# A two-helix minibinder on restriction endonuclease subunit S

The surface this binder covers is long and mostly helical, with hydrophobic and aromatic side chains set among polar ones. It belongs to restriction endonuclease subunit S from Pseudomonadota. The binder has 64 residues, arranged as two helices joined by a short loop.

Target sequence: MRKSRGGGRSNPFFCQNVLWKTLGEVGELVRGNGLTKKDLTDDGVPAIHYGQIYTRYGLSTEKTLSFVSTELAKRLRKVDTGDVVITNTSENLADVGKSLVYLGKEQAVTGGHATIFKPNKQIILGKYFAYFTQTDNFATQKRKYAKGTKVIDVSTNDMAKLKIPIPPLSVQSQIVAILDTFDTLTQSISDGLPKEIQLRQQQYEYYREQLLTFG

Starting binder: DRNSPLHRRWRRLWALAQKAERRLKRLHRMVVGQGGSPRYVRLIEKLLRETSAEVRRLRRLVYQ

All structures and binding outcomes here are computed, not measured.

Initially, the binder's first helix lies along target Gln174, Ile178, Phe182 and Leu185. Its second runs from target Phe214 and Leu211 past Tyr207 to Arg200. Each variant is made from the best design so far and compared with it.

## Around the turn between the helices

Would R23P with Y40F strengthen the binder's grip? No, the predicted grip is far weaker. Binder Arg23 had hydrogen-bonded to target Gln174, Ala177 and Thr181, and binder Tyr40 to the backbone of target Leu211. The variant cannot be placed reliably. Proline may disrupt the helix, and phenylalanine lacks tyrosine's hydroxyl, but their effects cannot be separated.

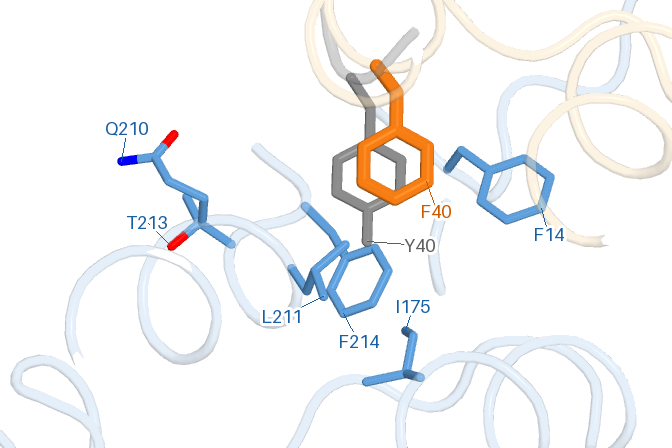
Y40F, with the old side chain gray, the new one orange, and target residues including Leu211 and Phe214 blue. Dashes in these pictures mark polar contacts in a single prediction; the discussion ignores those that don't recur across predictions.

Does Y40M alone outperform the starting design? No, it is predicted to underperform badly, with no dependable binding position. Tyrosine rests against target Leu211 and Phe214 while making its hydrogen bond, and flexible methionine probably cannot replace that combination.

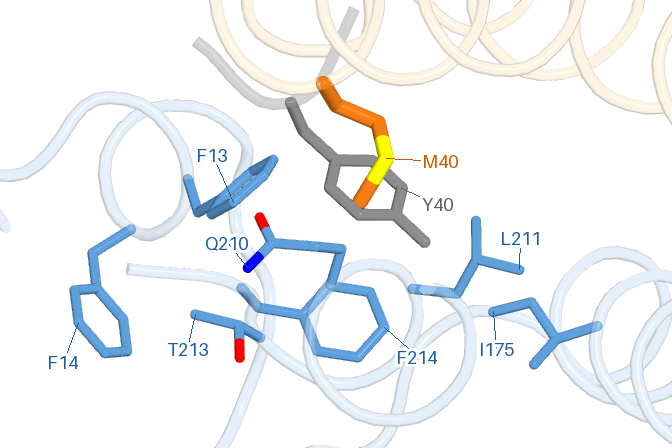
Y40M among target Phe14, Ile175, Leu211 and Phe214.

Is binding enhanced by G35Y with G36E? No, predicted binding is diminished. Both loop glycines only grazed the target. The new tyrosine meets target Val18 and Pro168, and the glutamate meets target Phe14, while binder Arg12 loses its hydrogen bond to target Ser188. Glycine's backbone freedom may matter more to this turn than added contact.

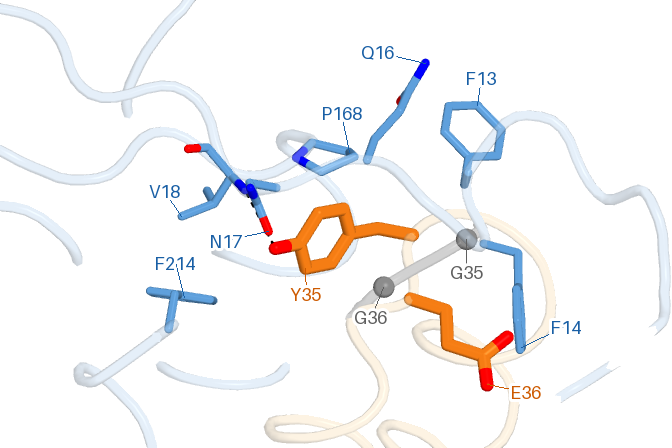
G35Y and G36E near target Phe14, Val18 and Pro168, with the old binder overlaid on the new pose.

Is it true that V31I would outperform the starting design? No, the two are predicted to tie. The larger side chain trades target Phe14 for Val171, plausibly an even hydrophobic exchange. Valine stays.

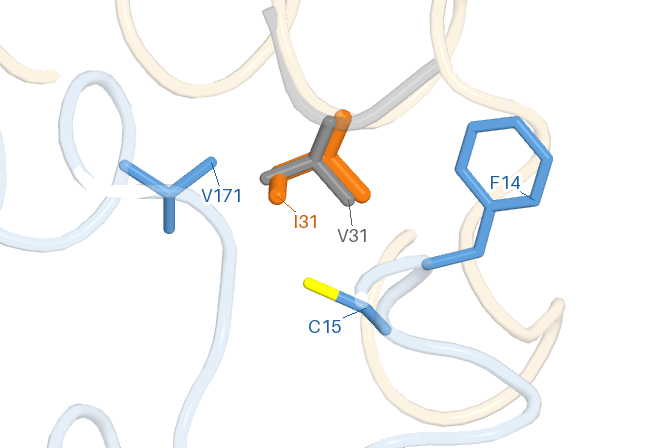
V31I beside target Phe14, Cys15 and Val171.

What is the expected effect of M30T? It is expected to enhance binding. Methionine lay against target Ser170 and Gln174, whereas threonine both touches Gln174 and hydrogen-bonds to it. A short polar side chain seems to suit this polar patch, even though binder Arg12 and Arg23 lose hydrogen bonds to target Ser188 and Gln174, respectively. M30T is carried forward.

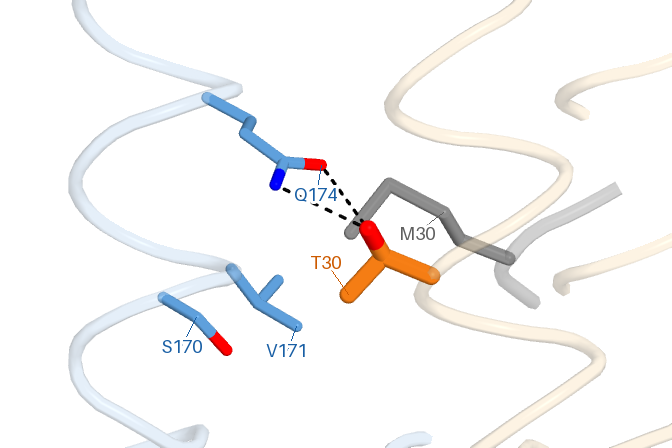
M30T beside target Ser170, Val171 and Gln174.

## Along the first helix

How does W10V affect binding? Unfavourably: predicted binding suffers. Tryptophan's broad ring covers target Leu193 and Glu196, while valine hardly reaches Leu193. The lost coverage is a likely cause.

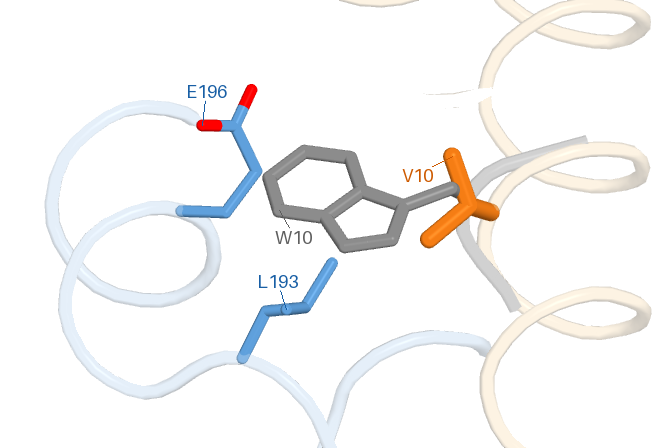
W10V near target Leu193 and Glu196.

Would L27G tighten the hold on the target? No, it greatly weakens the modelled hold. Leucine sat against target Gln174, Ile175 and Ile178, and glycine keeps no lasting contact. The binder shifts, gaining contacts elsewhere but losing those its first helix made through Leu6, Leu13 and Lys19 to target Leu193, Leu185 and Thr181. This suggests that binder Leu27 helps seat the whole helix.

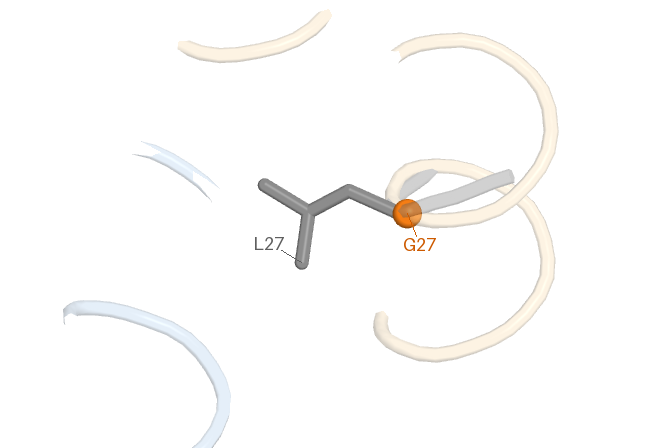
L27G, with the old binder overlaid on the new pose and no target residue near enough to draw.

Does T30H with G36M outperform the best design so far? No, it is predicted to underperform. Histidine hydrogen-bonds to target Ser170 instead of Gln174, and binder Gln34 loses its own bond to that serine. Methionine reaches target Val18 and Phe214 but replaces a loop glycine. Either the rearranged bonds or a less flexible turn could be responsible.

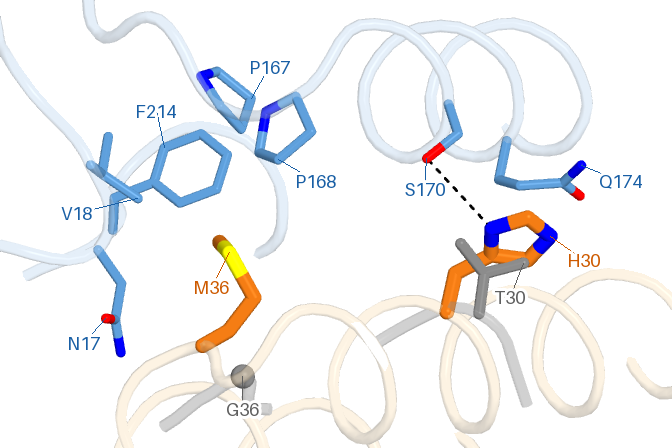
T30H and G36M with target Val18, Ser170, Gln174 and Phe214.

Is binding improved by L24M? No, it is essentially unaltered in the prediction. Both side chains lean on target Ile178, which apparently accepts either hydrophobic partner. Leucine is retained.

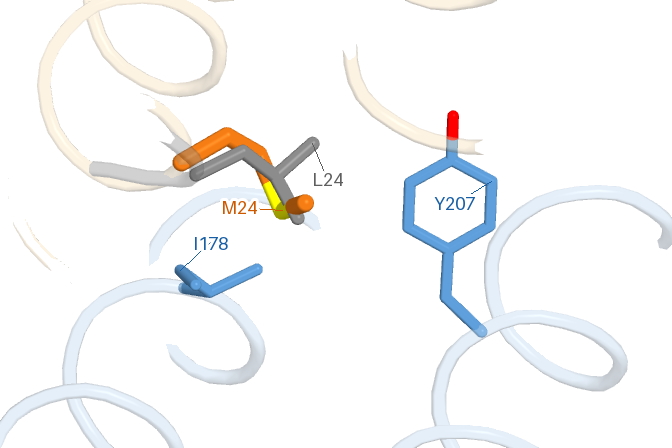
L24M beside target Ile178 and Tyr207.

## The second helix, with positions on the first

Is it true that Y40L would beat the best design so far? No, it is predicted to fall far behind. Leucine still touches target Phe214 but gives up tyrosine's contacts with target Cys15 and Leu211, including the hydrogen bond. Binder Leu27 also loses target Ile175. As with methionine, hydrophobicity alone seems insufficient here.

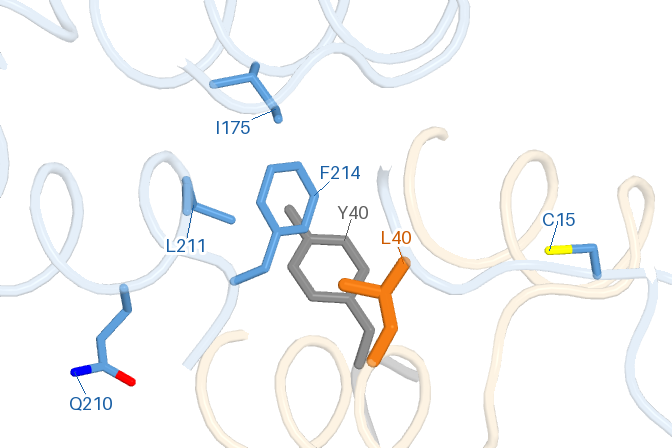
Y40L among target Cys15, Ile175, Leu211 and Phe214.

What should we expect from R23G with L47V? The pair is expected to enhance binding. Glycine gives up arginine's hydrogen bonds to target Ala177 and Thr181. Valine keeps contact with target Tyr207 but not Tyr206 or Leu211, and binder Glu50 replaces binder Thr51 as a hydrogen-bond partner of Tyr207. These contacts do not readily explain the gain, and neither substitution can take sole credit. Both are carried forward.

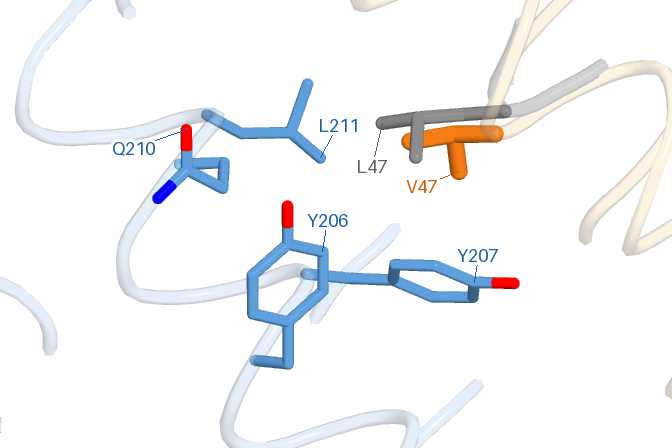
L47V beside target Tyr206, Tyr207, Gln210 and Leu211.

How does W10L with Y40V affect binding? Very unfavourably: predicted binding suffers heavily, and no reliable arrangement emerges. The tryptophan had touched target Leu193, and the tyrosine had held target Leu211 and Phe214. Earlier single substitutions suggest that losing tyrosine costs more, though both changes may contribute.

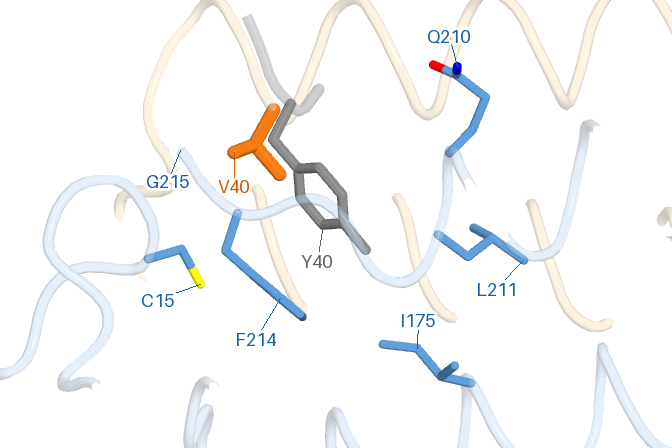
Y40V among target Cys15, Leu211 and Phe214.

Would L27T with E54W strengthen the grip? No, the computed grip is much weaker, and the binder's placement is uncertain. Threonine puts a smaller, polar side chain where leucine met target Ile175 and Ile178. Tryptophan replaces a glutamate that formed a salt bridge with target Arg200 and a hydrogen bond with target Tyr204. Either change could be costly.

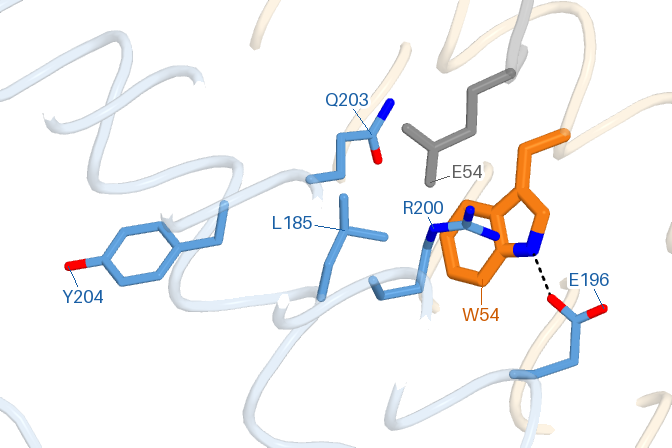
E54W near target Glu196, Arg200 and Tyr204.

Does V47D outperform the best design so far? No, it is predicted to underperform by a wide margin. Aspartate hydrogen-bonds to target Tyr207, where valine made nonpolar contact, but the binder now sits differently. The cost of burying a charge may make the earlier arrangement unfavourable.

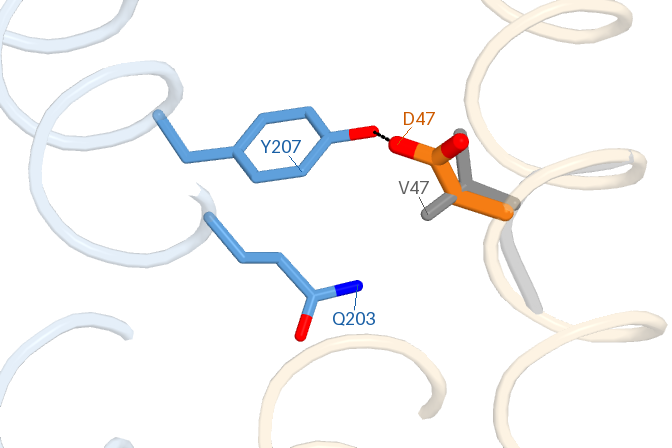
V47D near target Gln203 and Tyr207, with the old binder overlaid on the new pose.

## The middle and edges of the binding face

Is binding enhanced by A20H with R57Y? No, predicted binding is essentially unchanged. Where alanine nestled against target Thr181 and Phe182, histidine hydrogen-bonds to the former and touches both the latter and target Tyr207. Tyrosine makes no lasting contact, giving up arginine's salt bridge to target Glu196 but also removing a like charge near target Arg200. Gains and losses may cancel, and neither substitution is kept.

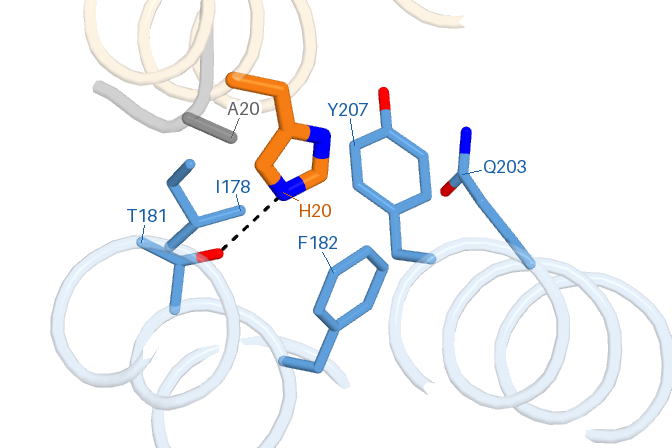
A20H among target Thr181, Phe182 and Tyr207.

Is it true that L13E would beat the best design so far? Yes, it is predicted to bind better. Glutamate preserves leucine's contact with target Leu185 and adds target Ile189, perhaps through its nonpolar stem. However, binder Trp10 loses target Leu193, and binder Arg57 loses its salt bridge to target Glu196. Binder Glu54 no longer lies close to that same glutamate, which may ease repulsion, but the contacts explain the gain only partly. L13E is carried forward.

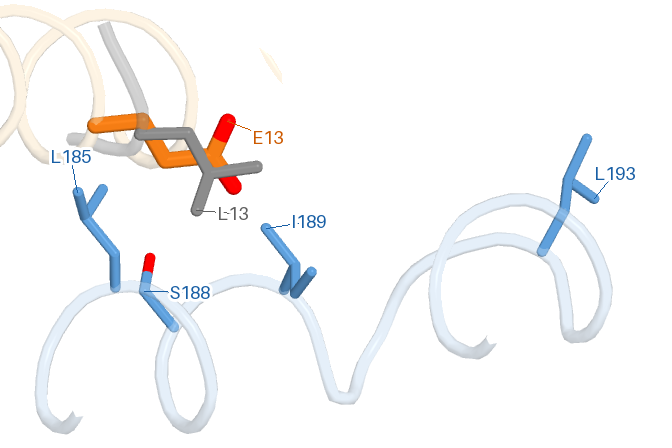
L13E beside target Leu185, Ser188, Ile189 and Leu193.

What is the expected effect of R39E? It is expected to make little difference. Arginine only brushed target Gly215, and glutamate finds no steady partner, so the position is probably too peripheral for its charge to matter. Arginine stays.

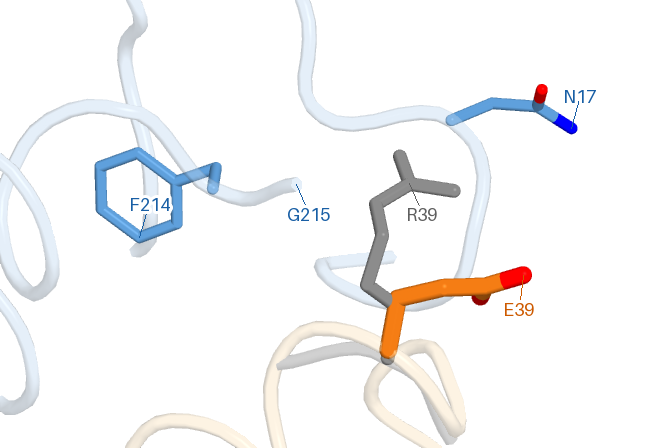
R39E near target Asn17, Phe214 and Gly215.

## The whole interface

The best design overall carries L13E, R23G, M30T and L47V, and is predicted to bind far better than the start.

Final binder: DRNSPLHRRWRREWALAQKAERGLKRLHRTVVGQGGSPRYVRLIEKVLRETSAEVRRLRRLVYQ

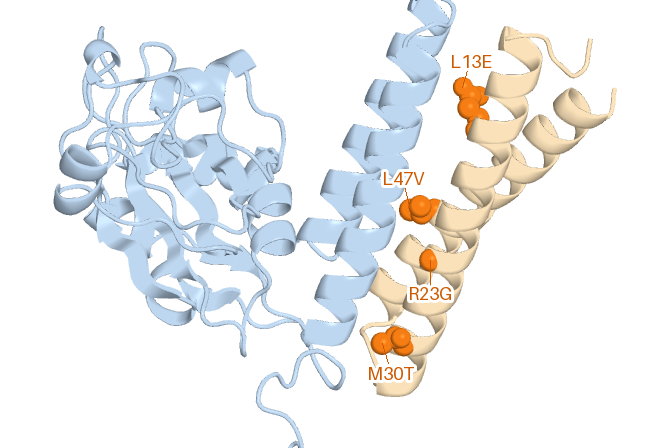
The final complex, with the target pale blue, the binder pale orange, and side chains that differ from the start as orange spheres.

The predictions favor two binder anchors: Tyr40, resting on target Leu211 and Phe214 while hydrogen-bonding to the Leu211 backbone, and Leu27, against target Ile175 and Ile178. They also favor a small polar threonine at binder position 30, facing target Gln174, and a nonpolar residue at position 47, facing target Tyr207. Valine's advantage there is seen only together with glycine at position 23.

Elsewhere on the binder, glutamate is preferred to leucine at position 13, and either leucine or methionine serves at 24. Tryptophan is preferred to valine at 10, although its contact is absent from the final model. Binder Glu54 keeps its salt bridge to target Arg200, but no variant tests it alone.

The predictions argue against replacing binder Tyr40, shrinking Leu27, putting aspartate at position 47, or making the paired substitutions that add bulk to the glycine turn, even where these create new contacts.